# Mutating an antibody against a helical face of hemerythrin

The surface covered by this antibody Fv was mostly helical, with a short loop at one edge. It belonged to a hemerythrin from a Gammaproteobacteria bacterium, and mixed a glutamate-rich stretch with histidines, arginines and nonpolar patches.

Target sequence: MPLVEWTDELVVGVPAIDNAHREFVDLLNALPEAPPEEFRRLFARLAEHTREHFAEEEQLMERSAFPVTAVHKAEHERVLAELEEVLQQLERDDIEGAREYVREQLSAWFVLHRNTMDYVTAVHIQRTLG

Starting antibody: VH: QVQLLESGAVLARPGTSVKISCKASGFGNHLYVIHWVKQRPGQGLEWIGGNDPYKKYIMYDPKFQGRVTITADTSTSTVFMELSSLRSEDTAVYYCARDQDGVLKYWGQGTLVTVSS VL: DIQMTQSPSSLSASVGDRVTITCKASQDLEGIISWYQQKPEKAPKSLIYYTDNLVDGVPSRFSGSGSGTDYTLTISSLQPEDFATYYCLQFLLDPNTFGGGTKVEIK

The predicted pose of the binder on its target:
Amino acid sequence: MPLVEWTDELVVGVPAIDNAHREFVDLLNALPEAPPEEFRRLFARLAEHTREHFAEEEQLMERSAFPVTAVHKAEHERVLAELEEVLQQLERDDIEGAREYVREQLSAWFVLHRNTMDYVTAVHIQRTLG
Amino acid sequence: QVQLLESGAVLARPGTSVKISCKASGFGNHLYVIHWVKQRPGQGLEWIGGNDPYKKYIMYDPKFQGRVTITADTSTSTVFMELSSLRSEDTAVYYCARDQDGVLKYWGQGTLVTVSS
Amino acid sequence: DIQMTQSPSSLSASVGDRVTITCKASQDLEGIISWYQQKPEKAPKSLIYYTDNLVDGVPSRFSGSGSGTDYTLTISSLQPEDFATYYCLQFLLDPNTFGGGTKVEIK
Repeated sequence: MPLVEWTDELVVGVPAIDNAHREFVDLLNALPEAPPEEFRRLFARLAEHTREHFAEEEQLMERSAFPVTAVHKAEHERVLAELEEVLQQLERDDIEGAREYVREQLSAWFVLHRNTMDYVTAVHIQRTLG
Repeated sequence: QVQLLESGAVLARPGTSVKISCKASGFGNHLYVIHWVKQRPGQGLEWIGGNDPYKKYIMYDPKFQGRVTITADTSTSTVFMELSSLRSEDTAVYYCARDQDGVLKYWGQGTLVTVSS
Repeated sequence: DIQMTQSPSSLSASVGDRVTITCKASQDLEGIISWYQQKPEKAPKSLIYYTDNLVDGVPSRFSGSGSGTDYTLTISSLQPEDFATYYCLQFLLDPNTFGGGTKVEIK
């Protein structure tokens, strides 16, 4: 069973955001059953992808003058710092701690963040740049 | 499990300062913005401010400007709020709350500060 | 600052009643509003975030709606544990602002 099942309800309607979210979900779902070396590689790729996605989304927020850009960017920074701490755990061979983080925290965070902050951001972007 | 534990009740004299702590337990809690909310007896909720750990940025309501200092100790996952030049209207319960996407889902139990004349 | 006008300030209701609480903002919030419940001597509890998203574990009799400057919290069938004070919070702009609160009392 995937950690996050991709459905049309996850689409926010901004192609750049939706494409990045699809790739994030694919990486997220591949992690729980990955052997240790593959887990390290996939998690590192997920972290890199997330950084790139947040940067692109932040550019859209700035151009659309999204009023809560500061709050949204702060959440992005928090998540990136969290991912970095997990990368450090992986360098110390704490694979099971990283699996628990992916399964319990990161997957739940994505659904909540997409349903709330990303949704209102996408609506605002479409209204102003669309 | 996320838990925010605040320091104990304080009796203070006018003109002095008080420093309240909020200790967060759980993975990554030192990374979150912690907000502070005031509630006078029988009154509503009033936002004071919050500390952004990445920008060294303190967001606060201008009416507390110059009297509120919010700091953090990341090694202990503890955030502090110091309120100076205490007045009788500062008698209140002070809550800390953890921010996620602007939502304050986790709250401390509240710290009663009593400013006696 | 965004001003939040919450009404009514208090109401009396019976178990089973439908209760409606409103918040009006001084400007368009773009749905960036949340609702909190507070019982005496307890910390606030989050009920609804981003207009109409129910916090996990909150009973489905609670719902949120609205757009622009006008937002509503509805309790479809009031239960004994719902007697409390309710607050809206805008977090569109700093300073974040709470509504004045609505105390829901037993009739």

None of these antibodies was made or tested; all structures and binding effects were predicted. Numbering runs sequentially along each chain, not by an antibody scheme. Antibody residues are labelled heavy or light, and all others belong to the target. Each mutant was built from and compared with the working design, the best one so far.

## Heavy Y54F + light L92S

Heavy Y54 in CDR-H2 rested against E77, and light L92 in CDR-L3 against P67. The double mutant showed greatly reduced predicted binding.

The antibody shifted, bringing heavy F54 against A70, K73, A74 and E77, while light S92 only grazed P67 and heavy H30 lost its hydrogen bond to E85. Serine may have offered the proline too little nonpolar surface, but either mutation could have caused the shift.

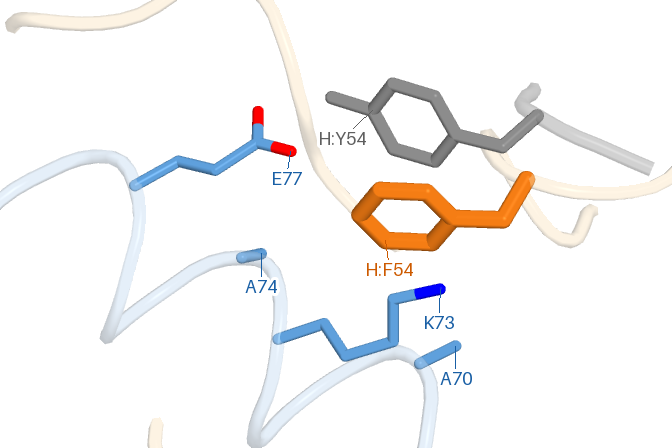
Heavy Y54F near A70, K73, A74 and E77, with the old binder overlaid on the new pose, the old side chain gray, the new one orange and target residues blue. Only one of the repeated predictions is pictured each time, with dashes for its possible hydrogen bonds; the text goes by what most predictions agree on, which may be fewer bonds.

## Heavy F27Y + light E30D

Heavy F27 in CDR-H1 touched E82, Y101 and Q105. Light E30 in CDR-L1 made a hydrogen bond to H124 and a salt bridge to R127. With both replaced, modelled binding suffered badly.

Heavy Y27 gained a hydrogen bond to Q89, but light D30 lost both partners. Aspartate kept the charge but, being one carbon shorter, perhaps lacked the reach.

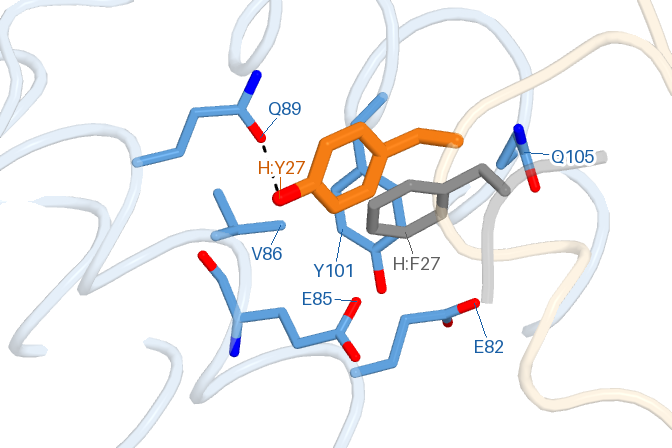
Heavy F27Y among E82, V86, Q89, Y101 and Q105.

## Heavy L31R + heavy D101P

Heavy L31 in CDR-H1 lay on A81 and E82. Heavy D101 in CDR-H3 hydrogen-bonded to H113, touched M117 and sat against the similarly charged E75. After these mutations, the complex was predicted to form far less readily.

No reliable binding arrangement emerged. Arginine might have crowded A81, or proline distorted its loop, but the two effects could not be separated.

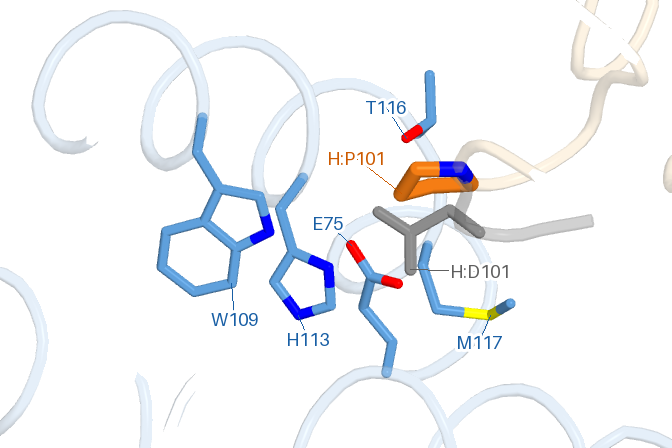
Heavy D101P overlaid on the earlier pose, near E75, H113 and M117.

## Heavy Y54F + heavy D101R

This pair altered heavy Y54, beside E77, and reversed the charge of heavy D101, beside E75 and H113. The computed interface was much worse than the working design's.

The antibody could not be placed with confidence. A positive charge near E75 looks attractive, but arginine may have been too long for that site.

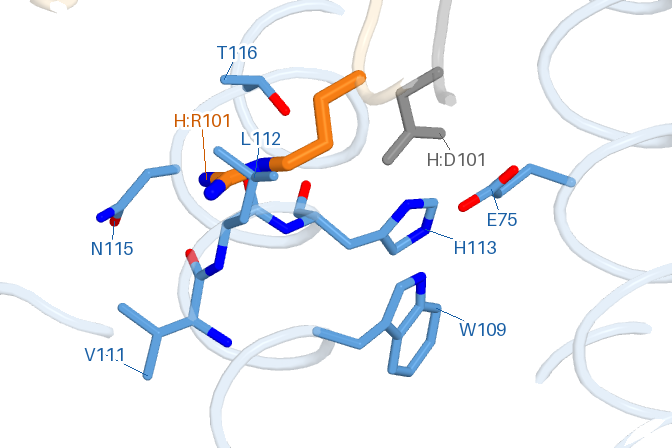
Heavy D101R overlaid on the earlier pose, near E75, W109, L112 and H113.

## Light I32S + light Y49N

Light I32 in CDR-L1 nestled among F66, V68 and V120, while the framework residue light Y49 covered L112 and T116. The mutant was predicted to be a far poorer binder.

Its position on the target was uncertain. Small polar side chains plausibly suited these largely nonpolar patches poorly, though neither mutation was tried alone.

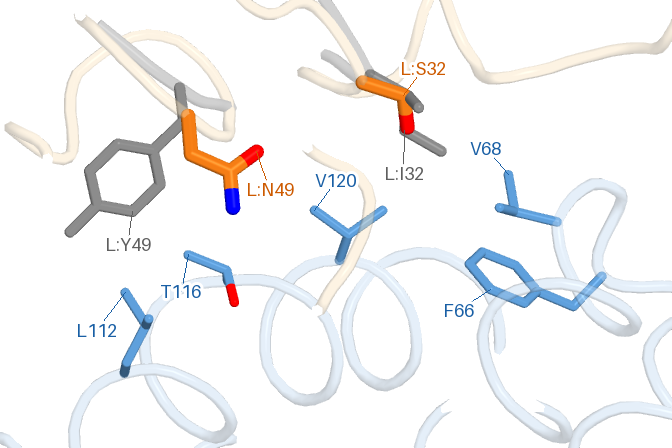
Light I32S + light Y49N with F66, V68, L112, T116 and V120.

## Light E30F + light Y49L

Nonpolar residues replaced light E30, the partner of H124 and R127, and light Y49, which lay over L112 and T116. By prediction, this mutant may well bind much less tightly than the working design.

There were no dependable contacts to inspect. Phenylalanine cannot reproduce glutamate's polar bonds, which may have contributed.

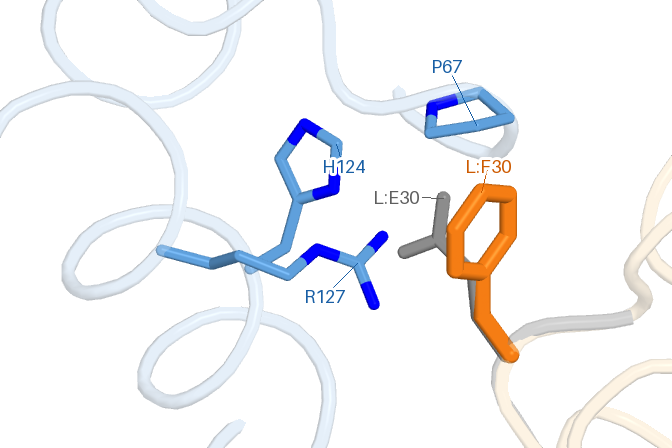
Light E30F overlaid on the earlier pose, near P67, H124 and R127.

## Heavy H30K

Heavy H30 in CDR-H1 hydrogen-bonded to E85. The lysine mutant showed sharply reduced binding in the prediction.

The complex had no well-defined geometry, and this time a single mutation was responsible. Lysine complements glutamate's charge, so histidine's compact shape or bonding direction probably mattered more.

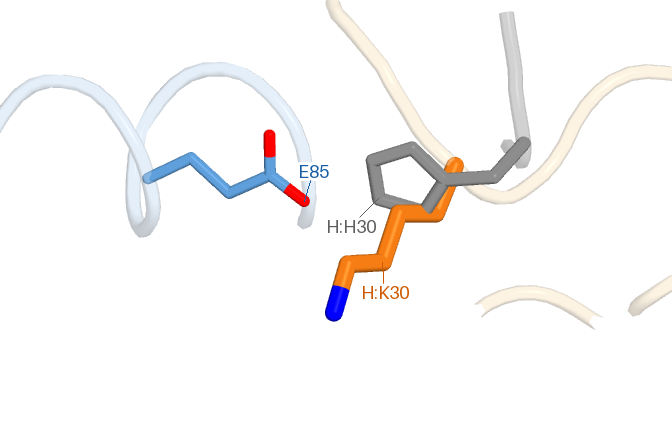
Heavy H30K overlaid on the earlier pose, beside E85.

## Heavy D101F

Here heavy D101, the neighbour of E75, H113 and M117, was changed on its own. Predicted binding suffered severely.

No trustworthy pose was found. Any relief of repulsion from E75 was apparently outweighed by the ring's bulk or its inability to hydrogen-bond to H113.

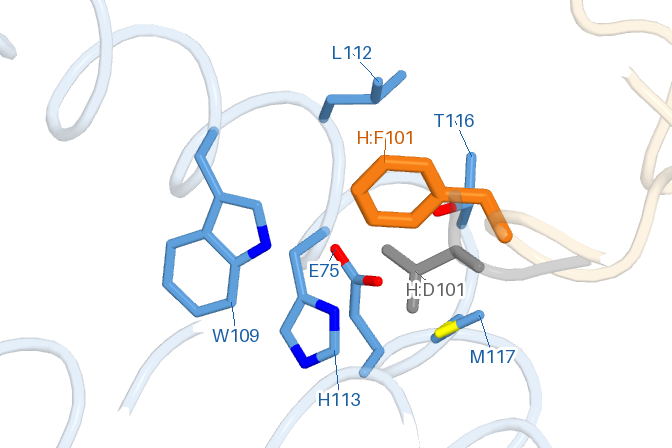
Heavy D101F with E75, W109, L112, H113 and M117.

## Heavy G28M + heavy Y54L

Heavy G28 in CDR-H1 had no lasting contact with the target, and heavy Y54 leaned on E77. With these mutations, the modelled complex formed more readily, and the mutant became the working design.

Heavy M28 lay along E82 and E85, while heavy L54 reached E77, R78 and A81. Heavy Q100 also met L112, although heavy F27 left E82. Charged side chains have nonpolar stems, and either mutation may have helped by covering them.

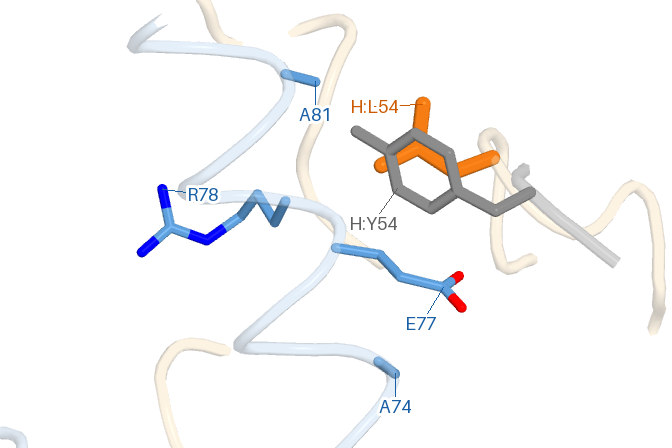
Heavy Y54L beside A74, E77, R78 and A81.

## Light E30G

In the new working design, light E30 touched P67 and still bonded to H124 and R127. With glycine there, the predicted interface was far worse.

Light G30 merely brushed V120, and heavy Y32 lost its hydrogen bond to R78. A new salt bridge from heavy D52 to R78 did not compensate. The glutamate likely helped secure this edge of the interface.

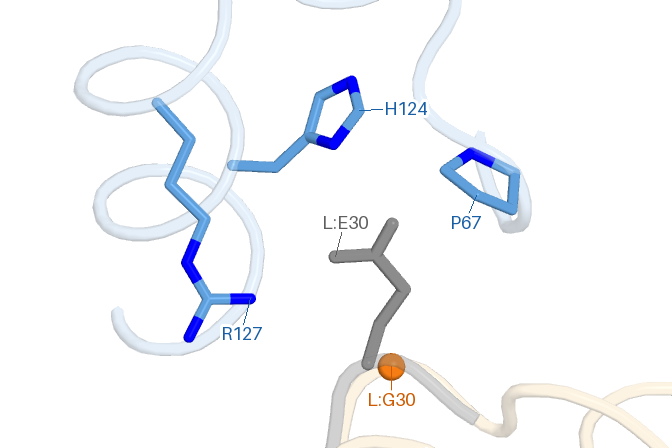
Light E30G with P67, H124 and R127.

## Heavy K55T + heavy D101F

Heavy K55 in CDR-H2 formed a salt bridge with E77, and heavy D101 retained its bond to H113. Replacing both gave a much poorer predicted binder.

Heavy T55 lost steady contact, while heavy F101 met E75, W109 and L112 but not H113. Light E30 also lost its bond to H124. Since heavy D101F had already been damaging alone, the threonine's share remained unclear.

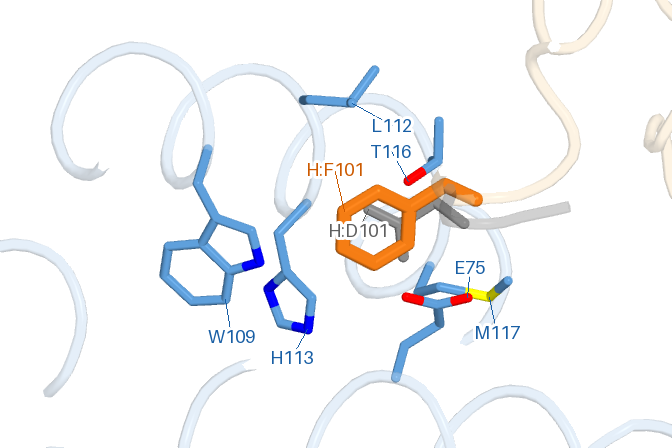
Heavy D101F amid E75, W109, L112, H113 and T116.

## Light Y49P + light L92F

Light Y49 still covered L112 and T116, and light L92 touched P67 and V68. The prediction suggested that this mutant may well bind more tightly, and both mutations were carried forward.

Light P49 made no stable contact, light F92 rested on P67, and heavy F27 regained E82. Light E30 lost its salt bridge to R127. Aromatic rings often stack well on proline, but these contacts did not clearly explain the gain.

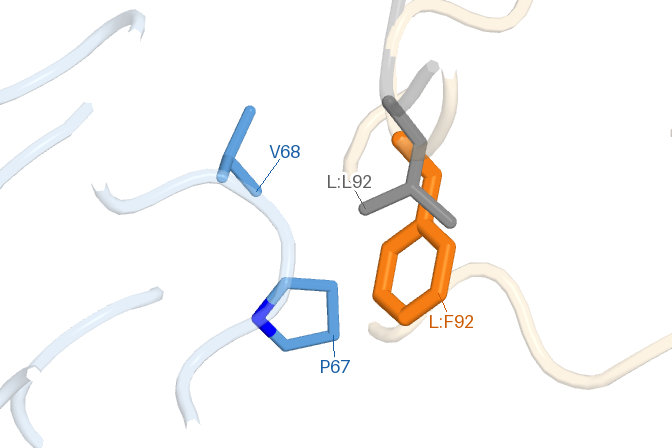
Light L92F next to P67 and V68.

## Heavy V103I

Heavy V103 in CDR-H3 had no consistent partner on the target. The isoleucine mutant showed improved predicted binding and became the working design.

Heavy I103 now touched L112. One extra carbon probably closed a small hydrophobic gap, at a leucine that light Y49 had once covered.

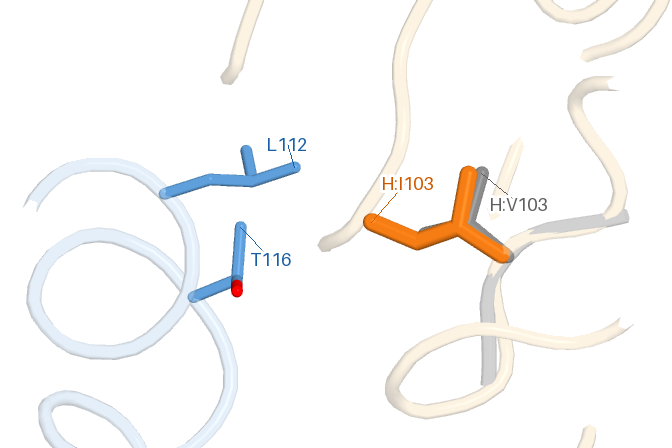
Heavy V103I near L112 and T116.

## Heavy Q100R + light E30N

Heavy Q100 in CDR-H3 skimmed E75, R78, W109 and L112, while light E30 hydrogen-bonded to H124. Computed binding suffered, and the pair was dropped.

The pose moved, with heavy R100 hydrogen-bonding to Q105 but sitting near the positive R78, and light N30 lying on P67 and V68. Heavy D101 traded its H113 bond for a salt bridge to R78. Charge repulsion, the lost histidine bonds or both could explain the decline.

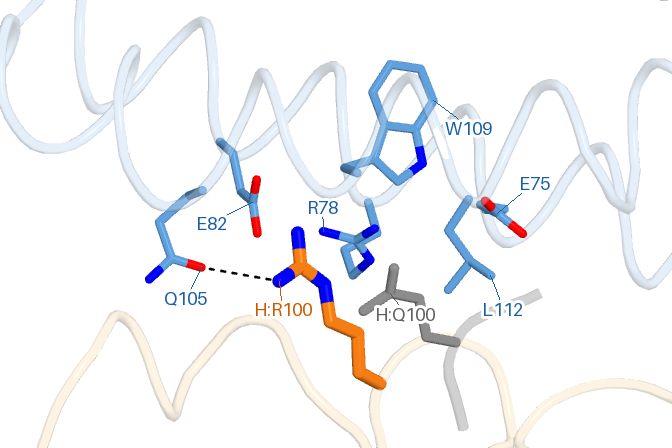
Heavy Q100R among E75, R78, Q105, W109 and L112.

## What this target wants from a binder

The best design combined heavy G28M + heavy Y54L + heavy V103I + light Y49P + light L92F. It had a confidently modelled interface and far better predicted binding than the start.

Its sequence: VH: QVQLLESGAVLARPGTSVKISCKASGFMNHLYVIHWVKQRPGQGLEWIGGNDPLKKYIMYDPKFQGRVTITADTSTSTVFMELSSLRSEDTAVYYCARDQDGILKYWGQGTLVTVSS VL: DIQMTQSPSSLSASVGDRVTITCKASQDLEGIISWYQQKPEKAPKSLIPYTDNLVDGVPSRFSGSGSGTDYTLTISSLQPEDFATYYCLQFFLDPNTFGGGTKVEIK

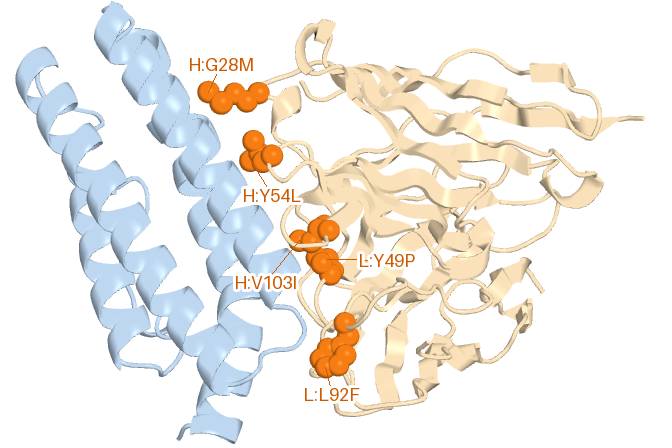
The whole final complex, with the target pale blue, the binder pale orange and side chains that differ from the start as orange spheres.

The predictions favored keeping three polar residues: heavy H30 facing E85, heavy D101 facing H113 and light E30 facing H124. A single substitution at each was very costly, whereas the salt bridge to R127 appeared dispensable.

Around these, they favored nonpolar side chains, most clearly isoleucine at heavy 103 against L112. Heavy M28 and heavy L54 along the acidic helix, and light F92 on the loop, were supported only as parts of pairs. Light I32 and light Y50 remained around V120, while light Y49 could be spared.

They disfavored bulky replacements for heavy D101, trimming light E30 and, less certainly, serines against the nonpolar loop. Above all, opposite charge was not enough: no mutant that added lysine or arginine near this target's glutamates improved predicted binding.